User: What surface does this nanobody cover on its target, an AraC-type arabinose-binding/dimerisation domain-containing protein from Deinococci?

Target: MNLLEKARYGAVRGVELLADHPEVRLVLFSLQEGQEVKGRGEPWVFLLALEGEGVLWAGERSLEARAGTLLMAEPGEPHGARAGQGRFLVLGIIAPRP

Starting nanobody: QVQLVESGGGSVQAGGSLRLSCAASGSTSSYDNMAWFRQAPGKGREGVAVIGYGTYYADAVKGRFTISQDNAKNTLYLQMNSLKPEDTAMYYCAAYEDWNPEDRFRRGGDIDYWGQGTQVTVSS

Model: It covers a largely hydrophobic patch of strands, including target V15, V27, F29, V45, H79 and I94, bordered by R13, R25 and the loop from R40 to P43. Numbering is sequential along each chain. All structures and binding outcomes here are computed, with no experiments behind them.

User: Is Y53S/Y56D, in CDR2, predicted to bind more strongly than the starting design?

Model: No, more weakly. Binder Y53 rests against target V15, and Y56 hydrogen-bonds to target R25. The variant has no reliable pose. Losing the rings may remove useful surface, but the two changes cannot be separated.

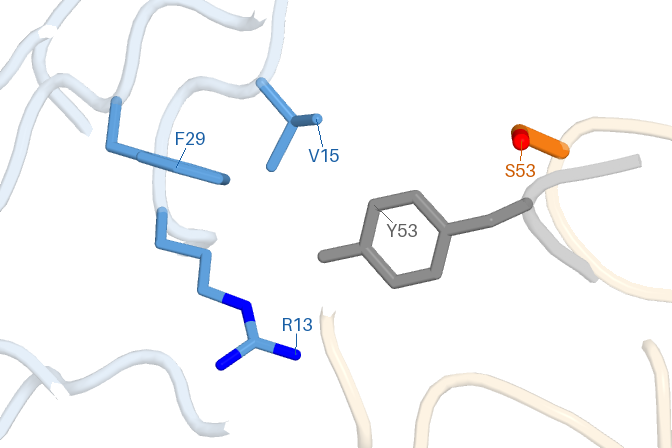
Y53S laid onto the earlier pose near target R13, V15 and F29, with the old side chain gray, the new one orange and the target blue. The close-ups each come from a single predicted structure, whose polar contacts are dashed; the text counts only contacts that most of the models share.

User: Is D98K/D103Y, in CDR3, expected to enhance or reduce affinity?

Model: It is expected to reduce it. Binder D98 lies against target G39, while D103 touches target G41 and P98 and hydrogen-bonds to the E42 backbone. The variant's placement is uncertain, but losing both acids near target K38 and R40 may be unfavorable.

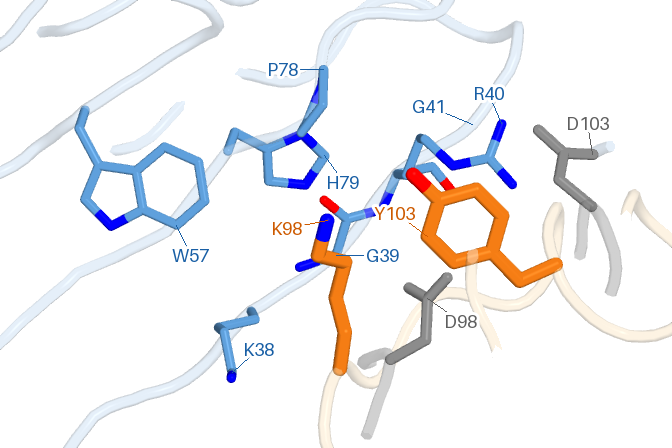
D98K/D103Y laid onto the earlier pose near target K38, G39, R40 and G41.

User: Does D103R improve, impair or maintain predicted binding?

Model: It likely impairs it. No dependable pose emerges. Arginine reverses the charge and cannot accept a backbone hydrogen bond from target E42, as aspartate presumably does.

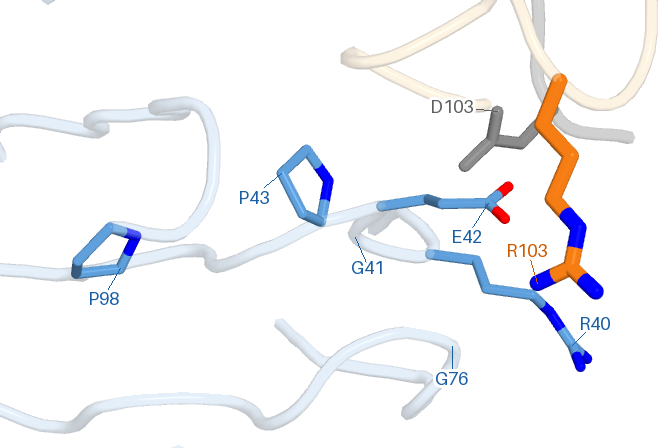
D103R near target R40, G41, E42 and P43.

User: Is D103N a stronger binder in the predictions?

Model: No, weaker, and its pose is unresolved. Asparagine keeps aspartate's size and can still hydrogen-bond, which suggests that negative charge matters beside this target loop.

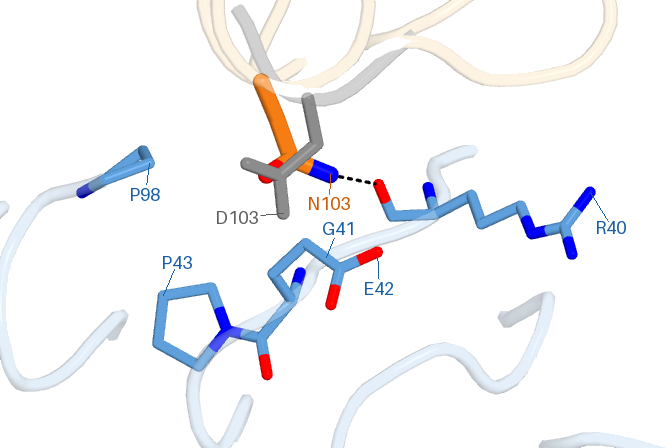
D103N near target R40, G41, E42 and P98.

User: Should D110E, in CDR3, raise or lower predicted affinity?

Model: Neither. Both acids only graze target R40, so the extra length seems unimportant. Binder N100 loses its contact with target P98 at no evident cost.

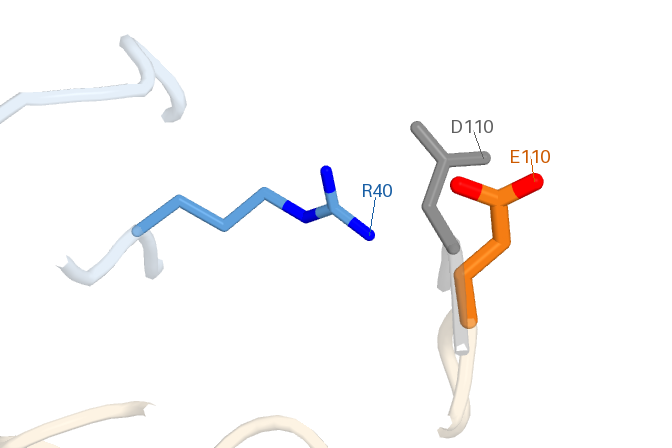
D110E beside target R40.

User: What is the estimate for binding with W99D?

Model: Likely impaired. Binder W99 sits at the heart of the site, against target V27, F29, V45 and I94, with hydrogen bonds to H79, R25 and the K38 backbone. The variant cannot be placed confidently, but a small, charged group is probably a poor match for this hydrophobic pocket.

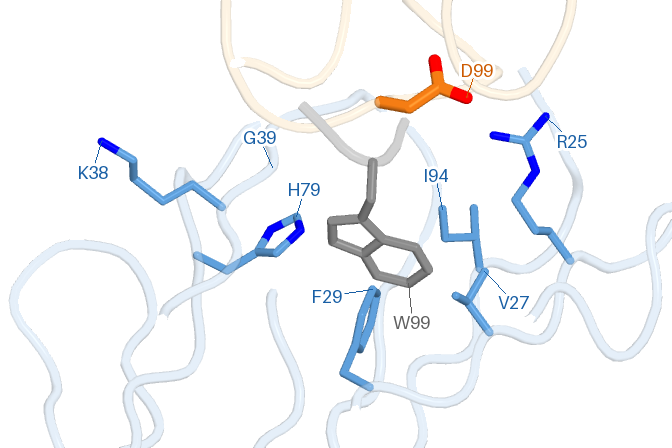
W99D laid onto the earlier pose near target V27, F29, H79 and I94.

User: Is N100F predicted to bind more tightly?

Model: No, about equally. Binder N100 lies against target I94 and P98, which could suit a hydrophobic group. With no trustworthy pose for phenylalanine, the contacts cannot explain the tie, and the starting design remains the current lead.

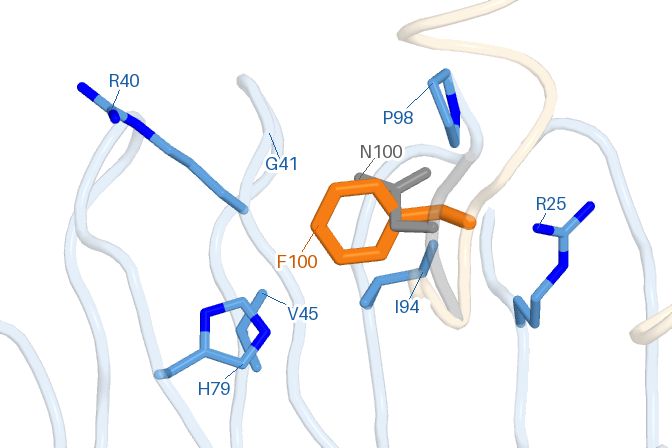
N100F near target V45, H79, I94 and P98.

User: Is D98Q expected to help or hurt affinity?

Model: It is expected to hurt. Binder D98 sits on target G39, between K38 and R40. The variant's pose is uncertain, but glutamine, like the earlier lysine, gives up a short acid that plausibly suits those basic neighbors.

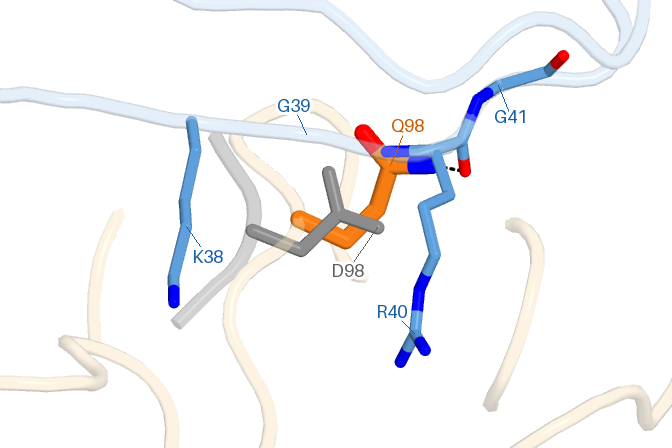
D98Q near target K38, G39, R40 and G41.

User: How is G54I, in CDR2, likely to affect binding?

Model: It likely improves it greatly, and becomes the current lead. Glycine makes no consistent contact, whereas isoleucine brushes target L17 and R25. Binder W99 also reaches target V37, while Y56 loses its hydrogen bond to target R25. Such light contacts hardly explain so large a gain; replacing a flexible glycine may also steady the loop.

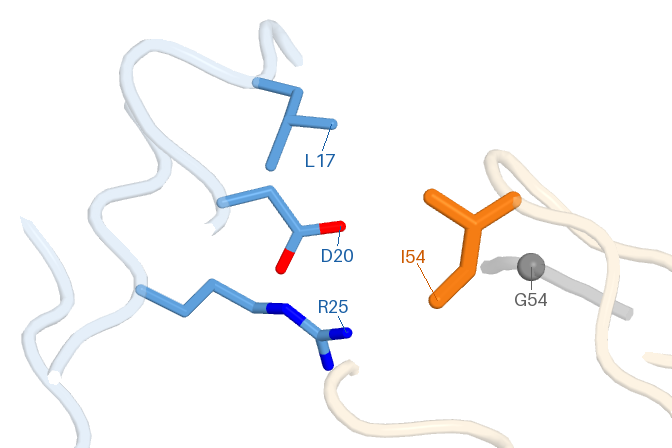
G54I near target L17, D20 and R25.

User: Is G108D, in CDR3, predicted to bind better than the current lead?

Model: No, far worse. Binder G108 has no lasting contact with the target, and the variant has no credible pose, so contacts offer no explanation. Perhaps CDR3 needs glycine's backbone freedom here.

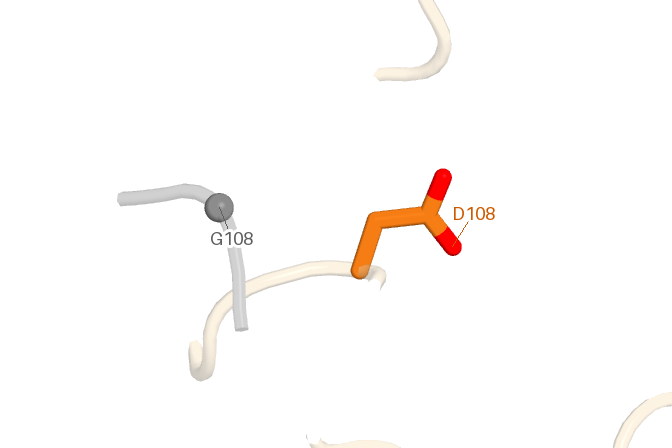
G108D laid onto the earlier pose, with no target residue close enough to draw.

User: Is E97D/W99F expected to enhance or reduce affinity?

Model: It is expected to enhance it, and both changes are carried forward. Binder D97 keeps the salt bridge to target R13 and the contact with K38. Binder F99 gives up target V27 and the hydrogen bond to H79, but still nestles among F29, V37, V45 and I94 and pairs with the K38 backbone. Binder Y53 and I54 settle against target R25 and L17, respectively, while N100 loses a hydrogen bond to R25. The smaller side chains may allow a closer fit, though neither can be credited alone.

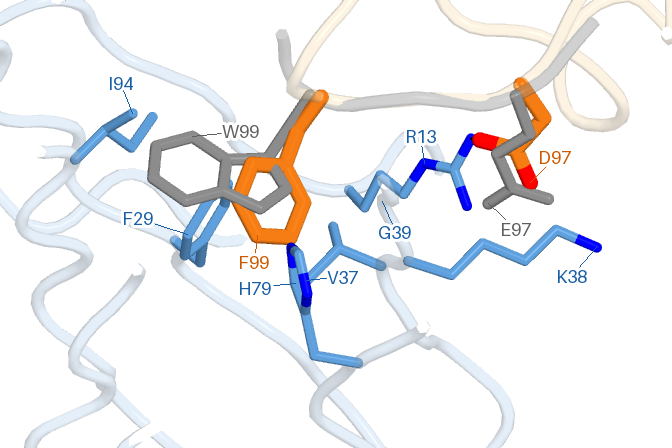
E97D/W99F near target R13, F29, K38 and H79.

User: Does D97S/F99Y improve, impair or maintain predicted binding?

Model: It likely impairs it. Binder S97 loses the salt bridge to target R13 and only skims K38. Binder Y99 hydrogen-bonds to target H79 but loses V37, V45 and I94. Either the missing charge or the thinner hydrophobic packing could be responsible.

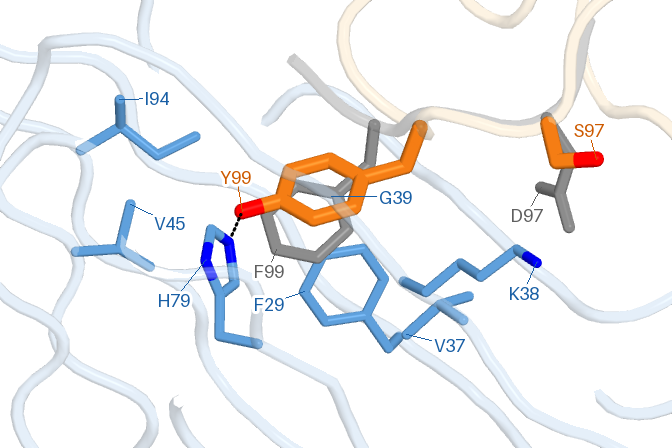
D97S/F99Y near target F29, V37, K38 and H79.

User: Is N100T a stronger binder in the predictions?

Model: Yes, stronger, making it the current lead. Binder N100, which by now hydrogen-bonds to target H79, gives way to a threonine resting against target I94 and P98. Binder Y53 also gains a hydrogen bond to target R25. Since phenylalanine made no difference earlier, a compact, branched shape may matter more than hydrophobicity alone.

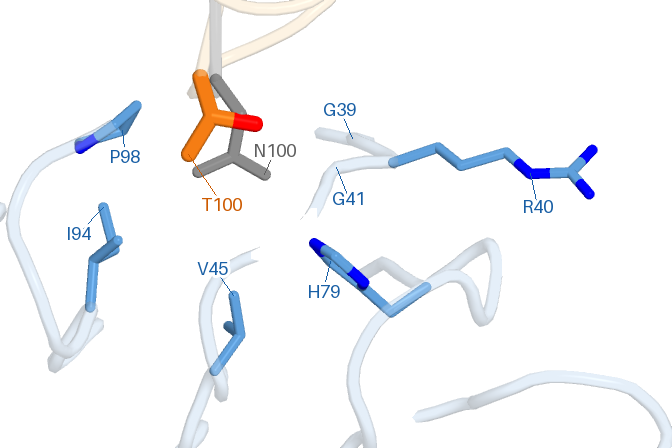
N100T near target H79, I94 and P98.

User: Should D103L raise or lower predicted affinity?

Model: It should lower it. Leucine keeps target G41 and adds P43 and P98, but loses the hydrogen bond to the E42 backbone. Binder R106 also loses its hydrogen bond to the target P98 backbone. Extra packing apparently cannot replace the acid.

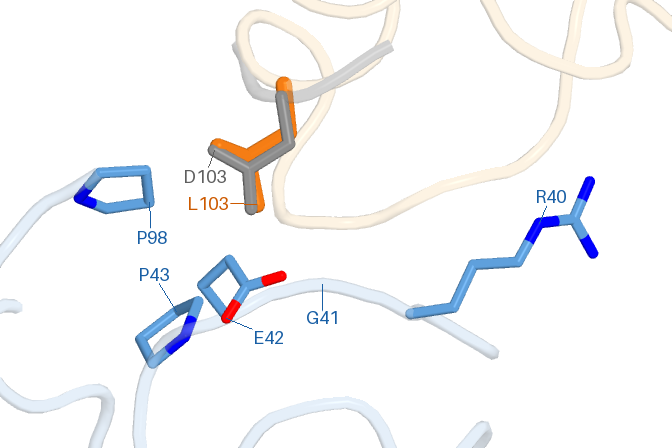
D103L near target G41, E42, P43 and P98.

User: What is the estimate for binding with D103E?

Model: Likely maintained, so the current lead stays. Glutamate still touches target G41 but lacks the hydrogen bond to E42. As the only replacement tolerated here so far, it suggests that charge counts for more than that bond.

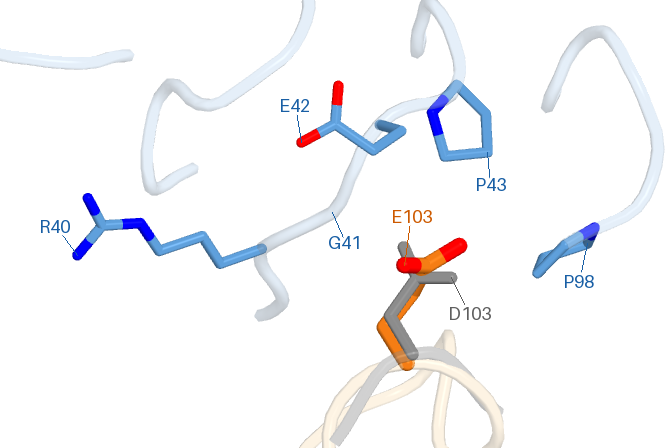
D103E near target R40, G41 and E42.

User: Is F99Y/R106A predicted to bind more tightly?

Model: No, far more weakly. Binder Y99 hydrogen-bonds to target H79 but again loses V37 and V45, and A106 cannot keep arginine's bond to the target P98 backbone. Binder Y53 lets go of target R25, and binder D103 trades its bond to target E42 for contact with P98. The interface appears to loosen broadly, with neither change clearly to blame.

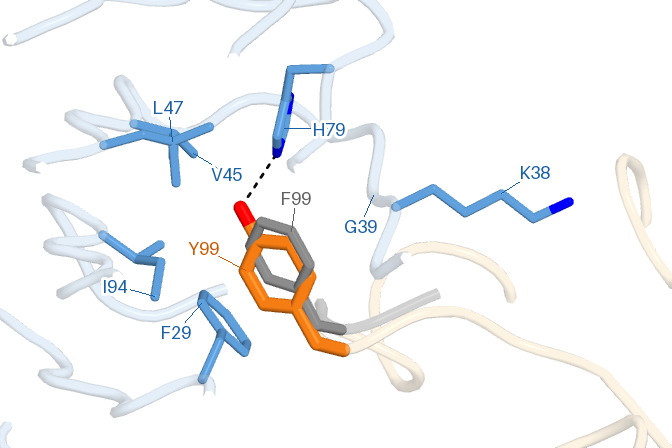
F99Y near target F29, V45, H79 and I94.

User: Is D32L, in CDR1, expected to help or hurt affinity?

Model: It is expected to help, and is kept. Leucine replaces a salt bridge to target R13 with packing against that residue. Binder S29 gains a backbone hydrogen bond to R13, while Y53 loses its hydrogen bond to target R25. With binder D97 already pairing with R13's charge, a nonpolar neighbor may be worth more than a second acid.

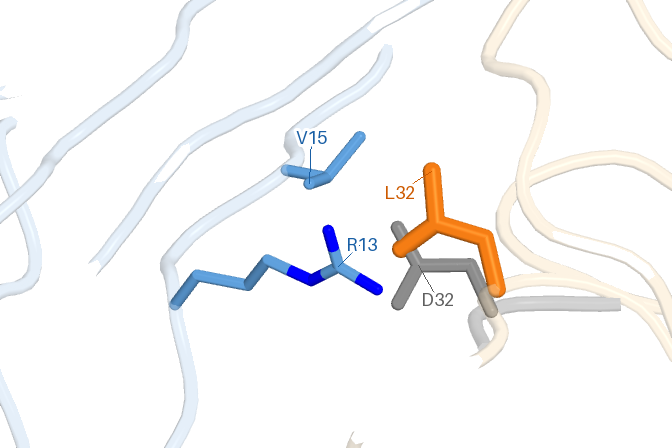
D32L near target R13 and V15.

User: How is F99Q/R106M likely to affect binding?

Model: It likely impairs it severely, leaving no convincing pose. Glutamine removes the ring from the target's hydrophobic pocket, and methionine cannot form arginine's hydrogen bond to the target P98 backbone. Either loss could contribute.

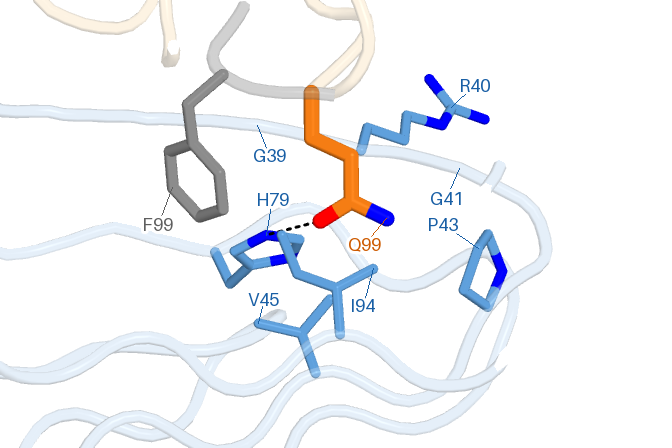
F99Q near target V45, H79 and I94.

User: Which design comes out best, and what does this target want from a binder?

Model: The best carries D32L/G54I/E97D/W99F/N100T. It has a confidently modelled interface and is predicted to bind far better than the start.

Final nanobody: QVQLVESGGGSVQAGGSLRLSCAASGSTSSYLNMAWFRQAPGKGREGVAVIGYITYYADAVKGRFTISQDNAKNTLYLQMNSLKPEDTAMYYCAAYDDFTPEDRFRRGGDIDYWGQGTQVTVSS

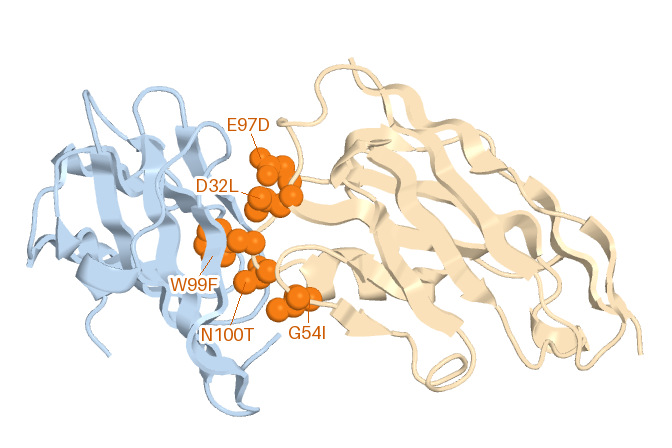
The whole final complex, with the target pale blue, the binder pale orange and side chains that differ from the start as orange spheres.

The predictions favor an aromatic anchor at binder 99, phenylalanine in the best design, among target F29, V37, V45, H79 and I94. Beside it, they favor compact threonine at binder 100 against target I94 and P98. Hydrophobic side chains suit the edges: isoleucine at binder 54 by target L17, and leucine at binder 32 against target R13. Binder Y53 is retained over target V15, L17, R25 and V27.

They also favor acids around the rim: binder 97 paired with target R13, aspartate at binder 98 by target G39, and either acid at binder 103 by target G41. The best design keeps binder E102 paired with target R25, and binder R106 bonded to the target P98 backbone.

The changes to avoid, by these predictions, are removing the acid at binder 98 or 103 and putting aspartate at 99 or in place of G108. Tyrosine or glutamine at 99 and the loss of Y53, Y56, the acid at 97 or R106 also look unfavorable, though each appears only alongside another change.